Client: The target is GrlR, a T3SS negative regulator from Hyphomicrobium: MLEDGLYGLRFVATDGDEPGASGGLAVLRSGTVLGSDPLGAVFTGTYEYDDGRELNRVRLRLDVPPDGVLVNGYAAGPHGATLHIAGAFPRASVDSAAYLQVAGSPISVEIRYLGPLPN

The starting nanobody, numbered sequentially along its chain, is: EVQLVESGGGVVQPGGSLRLSCAASGFISLIDIMSWVRQAPGKGPEWVSSILIGEGSTLYADSVKGRFTISRDNSKNTLYLQMNSLRPEDTALYYCAKENFYISGGYDYSSQGTLVTVSS

This is the structural model for those sequences.
């Protein structure tokens, strides 16, 4: 189960012979997510737990800045882009990987718990 | 469009085994979740098992843990449910389903179902 806290993220493109990689950070608090990557993309959304199947679920809005490029090669163009993303992963997969579909391509997201949030 | 066709149901004695197959046509994404669901006579649908296509993680309902194994063959786009140590309470219509990530708790594609009967 995803808990409130600070998380380190590693985004990896899963297609092609030369997959790209990038980092990021997310804050999870009270069912909400706020995070970013080093290139200025911002993601916001929710996380919840499906008790019946013991799955973490996330639903995110990804705002890519003007001229931003994602690890899977998606280019936002001169006005930027807003993308909607969803994913699921098992309760026991904290400190593991999840797959998200972003702009028609899957991206692997390695998720590492870094610590509790400050008061 | 995704279509799912299951097979492998039948009649088996208690303690016996069956293997269900679910052949998928169409695109299955690394973000998809594939599931087996069963419905016993007079009851609602019961989730049995899931596999997360991308990472390969498997999940089981408590009632089947240790007895059932979900797996897939990527080369044939086929999902399996190996059912061992079958009990009379496992009698149900079994179907496979694909999870819809954008609608919580919903399946966007499902098969018609294959009957499994466990009886003496």
């Amino acid at each position: 189960m995803l808990e409130d806290g600070l998380y380190g993220l590693r985004f990896v493109a899963t297609d092609g012979d030369e997959p790209g990689a990038s980092g990021g950070l997310a804050v999870l608090r009270s069912g909400t997510v706020l995070g970013s990557d080093p290139l200025g993309a911002v993601f916001t959304g929710t996380y919840e737990y499906d008790d019946g199947r013991e799955l973490n679920r996330v639903r995110l809005r990804l705002d890519v800045p003007p001229d931003g490029v994602l690890v899977n090669g998606y280019a936002a163009g001169p006005h930027g882009a807003t993308l909607h993303i969803a994913g699921a992963f098992p309760r026991a997969s904290v400190d593991s990987a999840a797959y998200l579909q972003v702009a028609g391509s899957p991206i692997s997201v390695e998720i590492r718990y870094l610590g509790p949030l400050p008061n | 469009e995704v279509q799912l066709v299951e097979s492998g149901g039948g009649v088996v004695q208690p303690g016996g085994s069956l293997r269900l197959s679910c052949a998928a046509s169409g695109f299955i994404s690394l973000i998809d979740i594939m599931s087996w669901v069963r419905q016993a006579p007079g009851k609602g649908p019961e989730w049995v098992s899931s596999i997360l296509i991308g990472e390969g993680s498997t999940l089981y309902a408590d009632s089947v843990k240790g007895r059932f194994t979900i797996s897939r063959d990527n080369s044939k786009n086929t999902l399996y449910l190996q059912m061992n140590s079958l009990r009379p309470e496992d009698t149900a219509l079994y179907y496979c389903a694909k999870e819809n990530f954008y609608i919580s708790g919903g399946y966007d594609y499902s098969s018609q179902g294959t009957l499994v009967t466990v009886s003496s």

Consultant: All structures and binding changes here are computational predictions, not experimental observations.

Client: The first mutant is L30K. The starting nanobody has no reliable pose, so its Leu30 has no known partners. Does the mutant hold onto the target as well?

Consultant: No, it is predicted to hold on less well. The pose remains uncertain, so contacts cannot explain the cost of trading a hydrophobic side chain for a charged one.

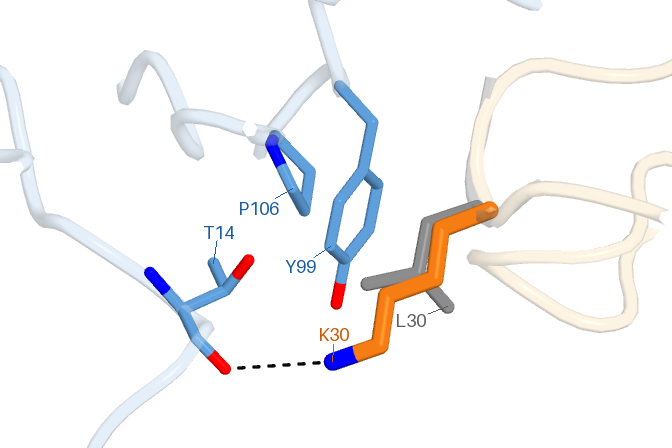
L30K with target Thr14, Tyr99 and Pro106, showing the old side chain in gray, the new in orange and target residues in blue. Only one of the repeated predictions is pictured each time, with dashes for its possible hydrogen bonds; only those that persist from model to model count as bonds in the text.

Client: Binder Ser57 cannot be placed against the target either. Is S57P predicted to bind more strongly?

Consultant: No, it appears to bind more weakly, still without a dependable pose. Proline restricts the backbone and removes its amide hydrogen, which may disturb the nanobody's local shape.

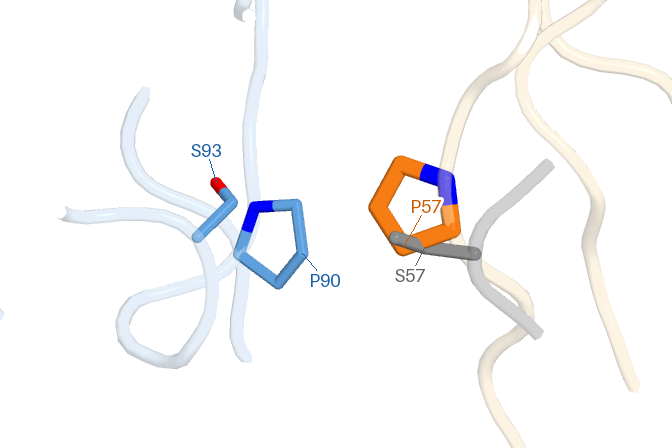
S57P with target Pro90 and Ser93.

Client: What happens to binding with L59F? The partners of binder Leu59 are also unknown.

Consultant: Predicted binding decreases, so the starting design remains the current lead. A rigid aromatic ring may fit less well than leucine, but there is no trustworthy pose to confirm that.

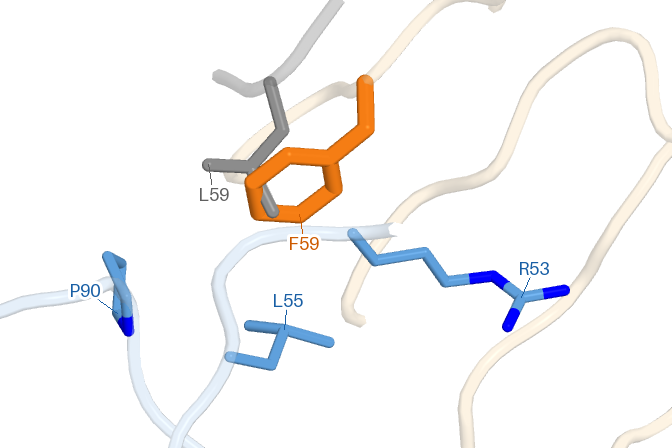
L59F with target Arg53, Leu55 and Pro90.

Client: F101L makes the opposite swap at binder Phe101, likewise without assigned contacts. Will the target be bound less tightly?

Consultant: No, more tightly by prediction, and this becomes the current lead. A credible pose emerges, with Leu101 against Ala86 on a target strand. Leucine probably fits that surface more easily while staying hydrophobic.

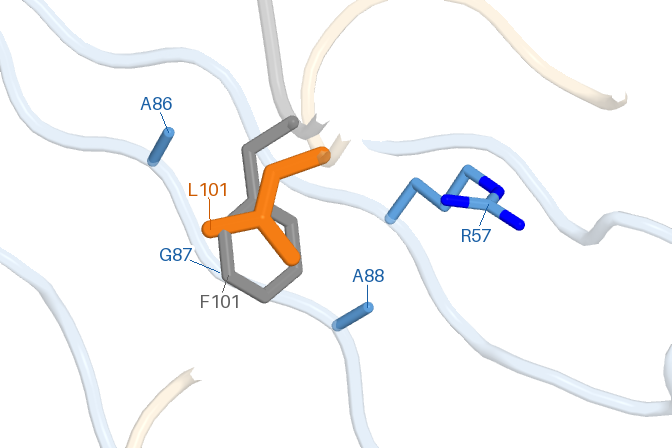
F101L with target Arg57, Ala86, Gly87 and Ala88.

Client: In that lead, binder Tyr107 hydrogen-bonds to target Arg53. Does Y107S hold on as well as before?

Consultant: No, its predicted hold is far weaker, and the pose becomes uncertain again. Serine keeps a hydroxyl but is probably too short to reach the arginine. The ring may also support the binder's own loop.

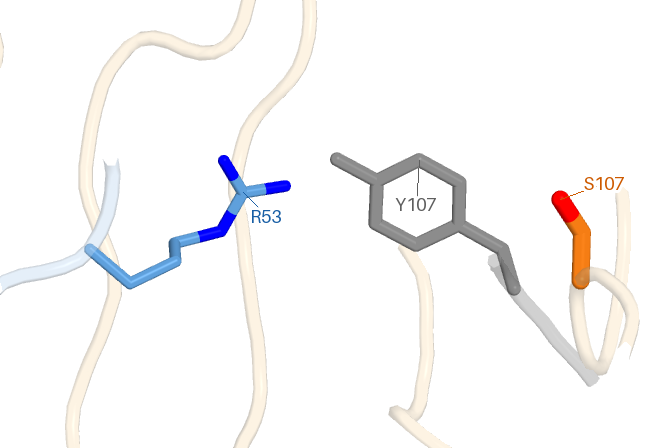
Y107S laid onto the earlier design's pose, with target Arg53.

Client: Binder Leu30 rests against target Thr14, Tyr99 and Pro106. Is L30V predicted to bind more strongly?

Consultant: No, it appears comparable, so leucine stays. Valine keeps target Tyr99 and Pro106 but loses Thr14, and binder Asn100 loses its backbone hydrogen bond to target Arg57. Given lysine's earlier result, nonpolar character may matter more here than exact length.

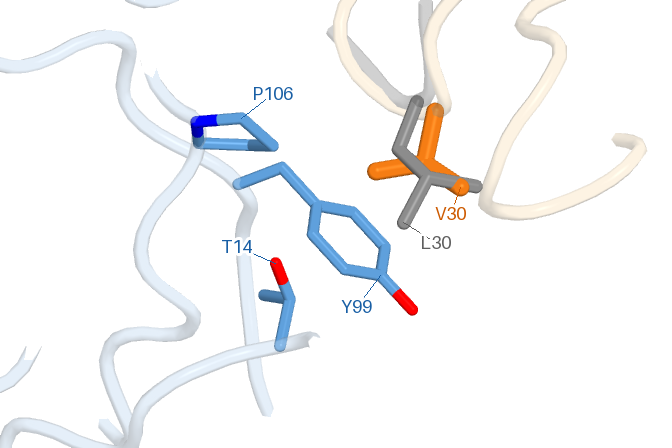
L30V with target Thr14, Tyr99 and Pro106.

Client: Binder Tyr102 lies against target Arg59 and Ala86. What does Y102F do to binding?

Consultant: Computed binding stays put, and the edit is not kept. Phenylalanine touches the same residues, suggesting that the hydroxyl adds little.

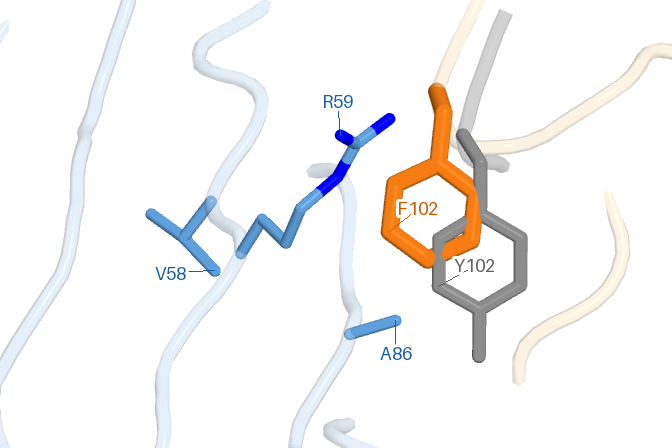
Y102F with target Val58, Arg59 and Ala86.

Client: Binder Ser50 only grazes target Arg53. Will the target be bound less tightly after S50R?

Consultant: No, it is predicted to be bound far more tightly, and S50R joins F101L in the current lead. Arg50 hydrogen-bonds to the backbone of target Arg53 and leans on target Leu55. Binder Ile33 also gains contact with Leu55, while binder Leu59 shifts from it to target Arg53 and Glu54.

Pairing arginines sounds repulsive, but a backbone carbonyl can accept a hydrogen bond whatever its side chain's charge. The long arginine probably spans a gap to this target loop that serine leaves open.

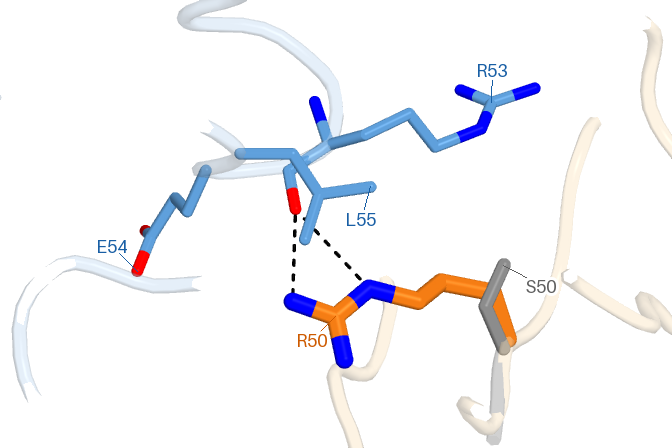
S50R with target Arg53, Glu54 and Leu55.

Client: Binder Ser104 hydrogen-bonds to target Asp50. Does S104K hold on as well?

Consultant: Yes, about as well in the model, so serine stays. Lysine contacts target Glu48 and Asp50, forming a salt bridge with Glu48 and a hydrogen bond to the backbone of target Tyr49. The cost of ordering and desolvating a flexible, charged chain may cancel those gains.

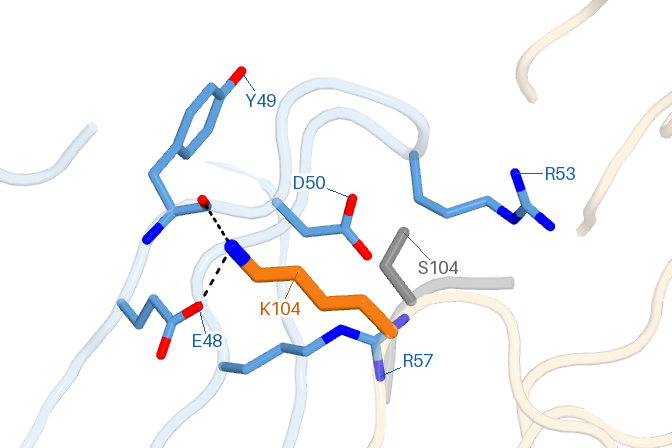
S104K with target Glu48, Tyr49, Asp50, Arg53 and Arg57.

Client: Binder Tyr102 now bonds through its backbone to target Arg59, besides touching Arg59 and Ala86. Is Y102S predicted to bind more strongly?

Consultant: No, it looks comparable, and the lead is unchanged. Serine still meets Arg59 but loses the hydrogen bond and the Ala86 contact. Even the ring seems dispensable.

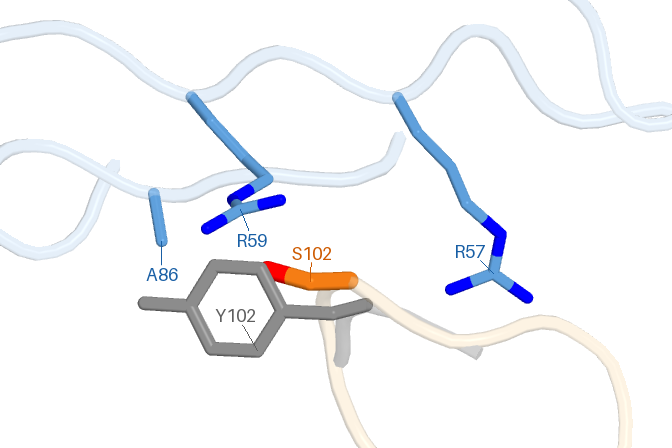
Y102S with target Arg57, Arg59 and Ala86.

Client: Binder Ser35 makes only glancing contact with target Arg53. What happens if S35W goes in?

Consultant: Predicted binding drops sharply. Tryptophan presses against Arg53, and binder Tyr102 picks up target His84. However, binder Trp47 and Glu99 stop packing against Arg53, and binder Ile33 loses target Leu55. The bulky ring likely crowds out the arginine's existing partners.

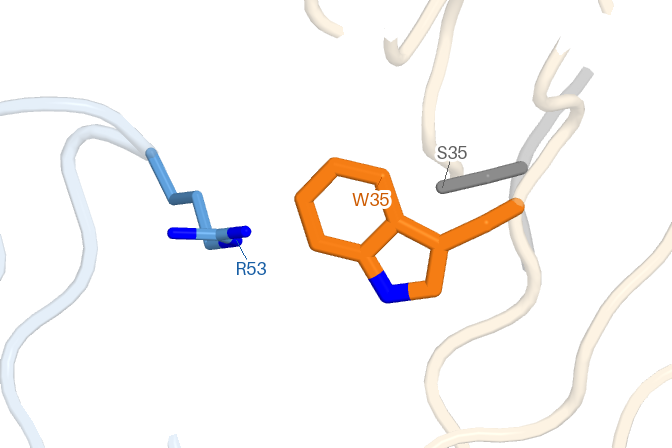
S35W with target Arg53.

Client: Binder Ser57 just brushes target Pro90 in the current lead. Will S57M loosen binding?

Consultant: Yes, the target is expected to be bound less tightly. Methionine settles against Pro90, and binder Glu55 bonds to the backbone of target Tyr99. Target Arg53 gains packing from binder Arg50 and a backbone hydrogen bond from binder Asn100, but loses its bond with Arg50 and its contact with binder Trp47. Binder Ile33 also leaves target Leu55.

With proline also unfavorable, this position may prefer a small residue that leaves the backbone unconstrained.

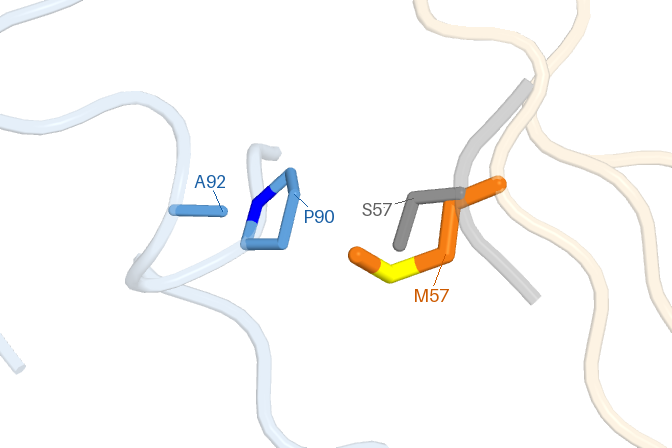
S57M with target Pro90 and Ala92.

Client: Binder Leu59 sits against target Arg53 and Glu54. Does L59K keep as good a hold?

Consultant: No, its modelled hold is weaker. Lysine touches Glu54 without forming a salt bridge. Binder Asn100 and Leu101 gain backbone bonds to target Arg53, and Leu101 reaches target Ala88. But binder Trp47 loses Arg53, and binder Ile33 and Arg50 lose target Leu55. Since phenylalanine also fares worse, leucine's shape and nonpolar character probably both count.

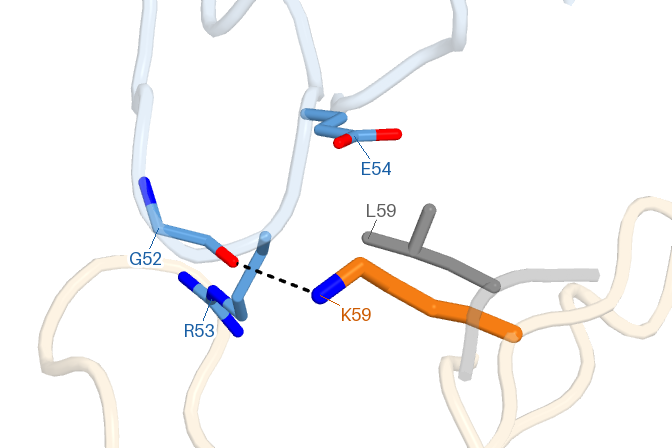
L59K with target Gly52, Arg53 and Glu54.

Client: Binder Tyr102 still touches target Arg59 and Ala86, with its backbone bond to Arg59. Is Y102D predicted to bind more strongly?

Consultant: No, it appears comparable, so tyrosine stays. Aspartate lies against Arg59 and forms a salt bridge with it, but gives up the backbone bond and Ala86. The exchange may be even, or this position may simply contribute little.

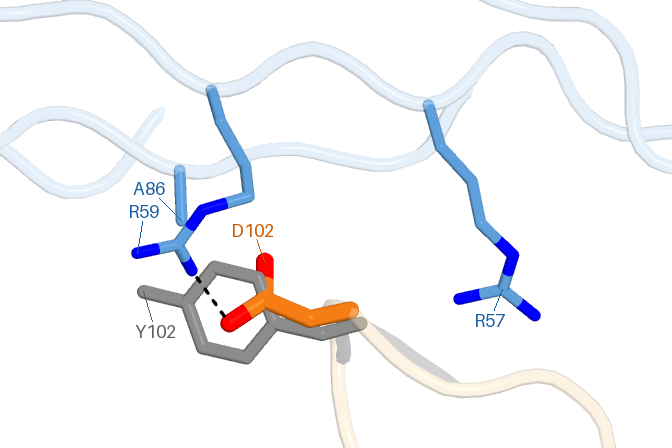
Y102D with target Arg57, Arg59 and Ala86.

Client: Binder Ile31 contacts target Tyr99, Leu100 and Gln101. How does binding respond to I31T?

Consultant: Predicted binding increases, and the edit enters the current lead. Threonine keeps those partners and adds target Pro106. Binder Glu55 gains a hydrogen bond to the backbone of target Tyr99, and binder Leu101 meets target Gln101, though binder Ile33 loses target Leu55. A smaller, more polar side chain that is still branched may let the binder settle better against these partly polar strands.

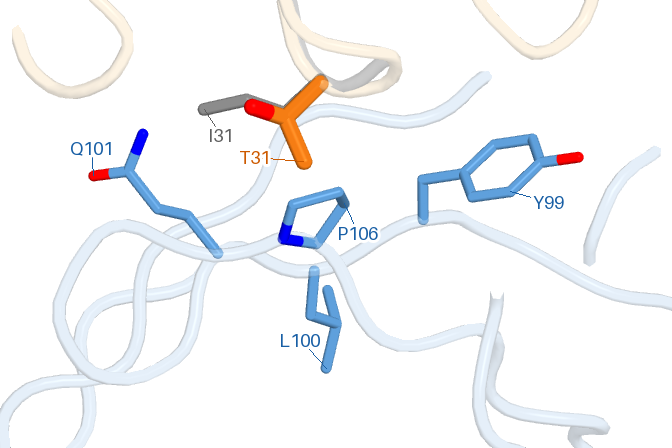
I31T with target Tyr99, Leu100, Gln101 and Pro106.

Client: Binder Asn100 hydrogen-bonds through its backbone to target Arg57. Will the target be bound less tightly after N100Q?

Consultant: No, about equally tightly by prediction, and asparagine stays. Glutamine makes the same backbone bond, which presumably depends little on side-chain length.

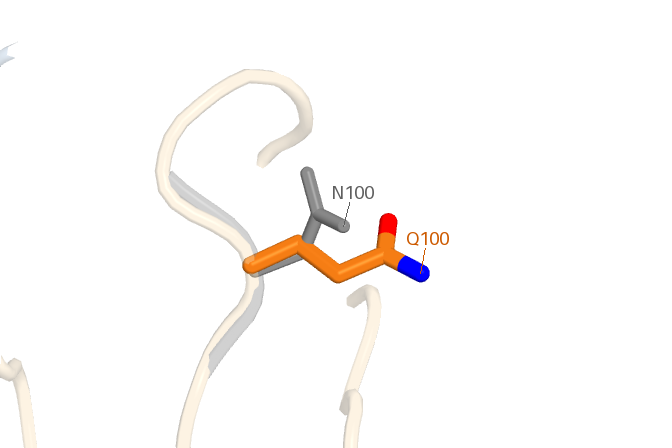
N100Q, with no target residue near enough to be drawn.

Client: Which design ranks best overall?

Consultant: The one combining F101L, S50R and I31T has a confidently modelled interface and is predicted to bind far better than the start. Its sequence is: EVQLVESGGGVVQPGGSLRLSCAASGFISLTDIMSWVRQAPGKGPEWVSRILIGEGSTLYADSVKGRFTISRDNSKNTLYLQMNSLRPEDTALYYCAKENLYISGGYDYSSQGTLVTVSS

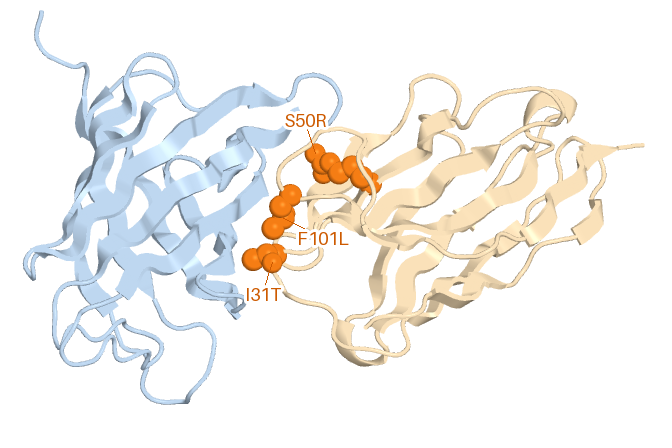
The final complex, with the target pale blue, the binder pale orange and side chains that differ from the start as orange spheres.

Client: So what does this target want from a binder?

Consultant: The predictions favor a close fit around target Arg53, Glu54 and Leu55. On the binder, that means a long hydrogen-bond donor, arginine, at 50, tyrosine's reach at 107 and leucine at 59. Binder Trp47 also flanks Arg53, and binder Glu99 forms salt bridges with target Arg53 and Arg57, though no mutant tests either position.

Against the target's strands, they favor moderately sized binder side chains: leucine over phenylalanine at 101, threonine over isoleucine at 31, and nonpolar leucine or valine at 30. Binder position 102 accepts aromatic, small or acidic residues, 104 takes serine or lysine, and 100 takes either amide. New salt bridges at 102 and 104 bring no clear predicted gain.

Above all, the predictions argue against tryptophan's bulk at binder position 35 and shortening Tyr107 to serine. They also disfavor lysine at 30, proline or methionine at 57, and phenylalanine or lysine at 59. An added contact seems a poor trade when it disturbs the packing around target Arg53.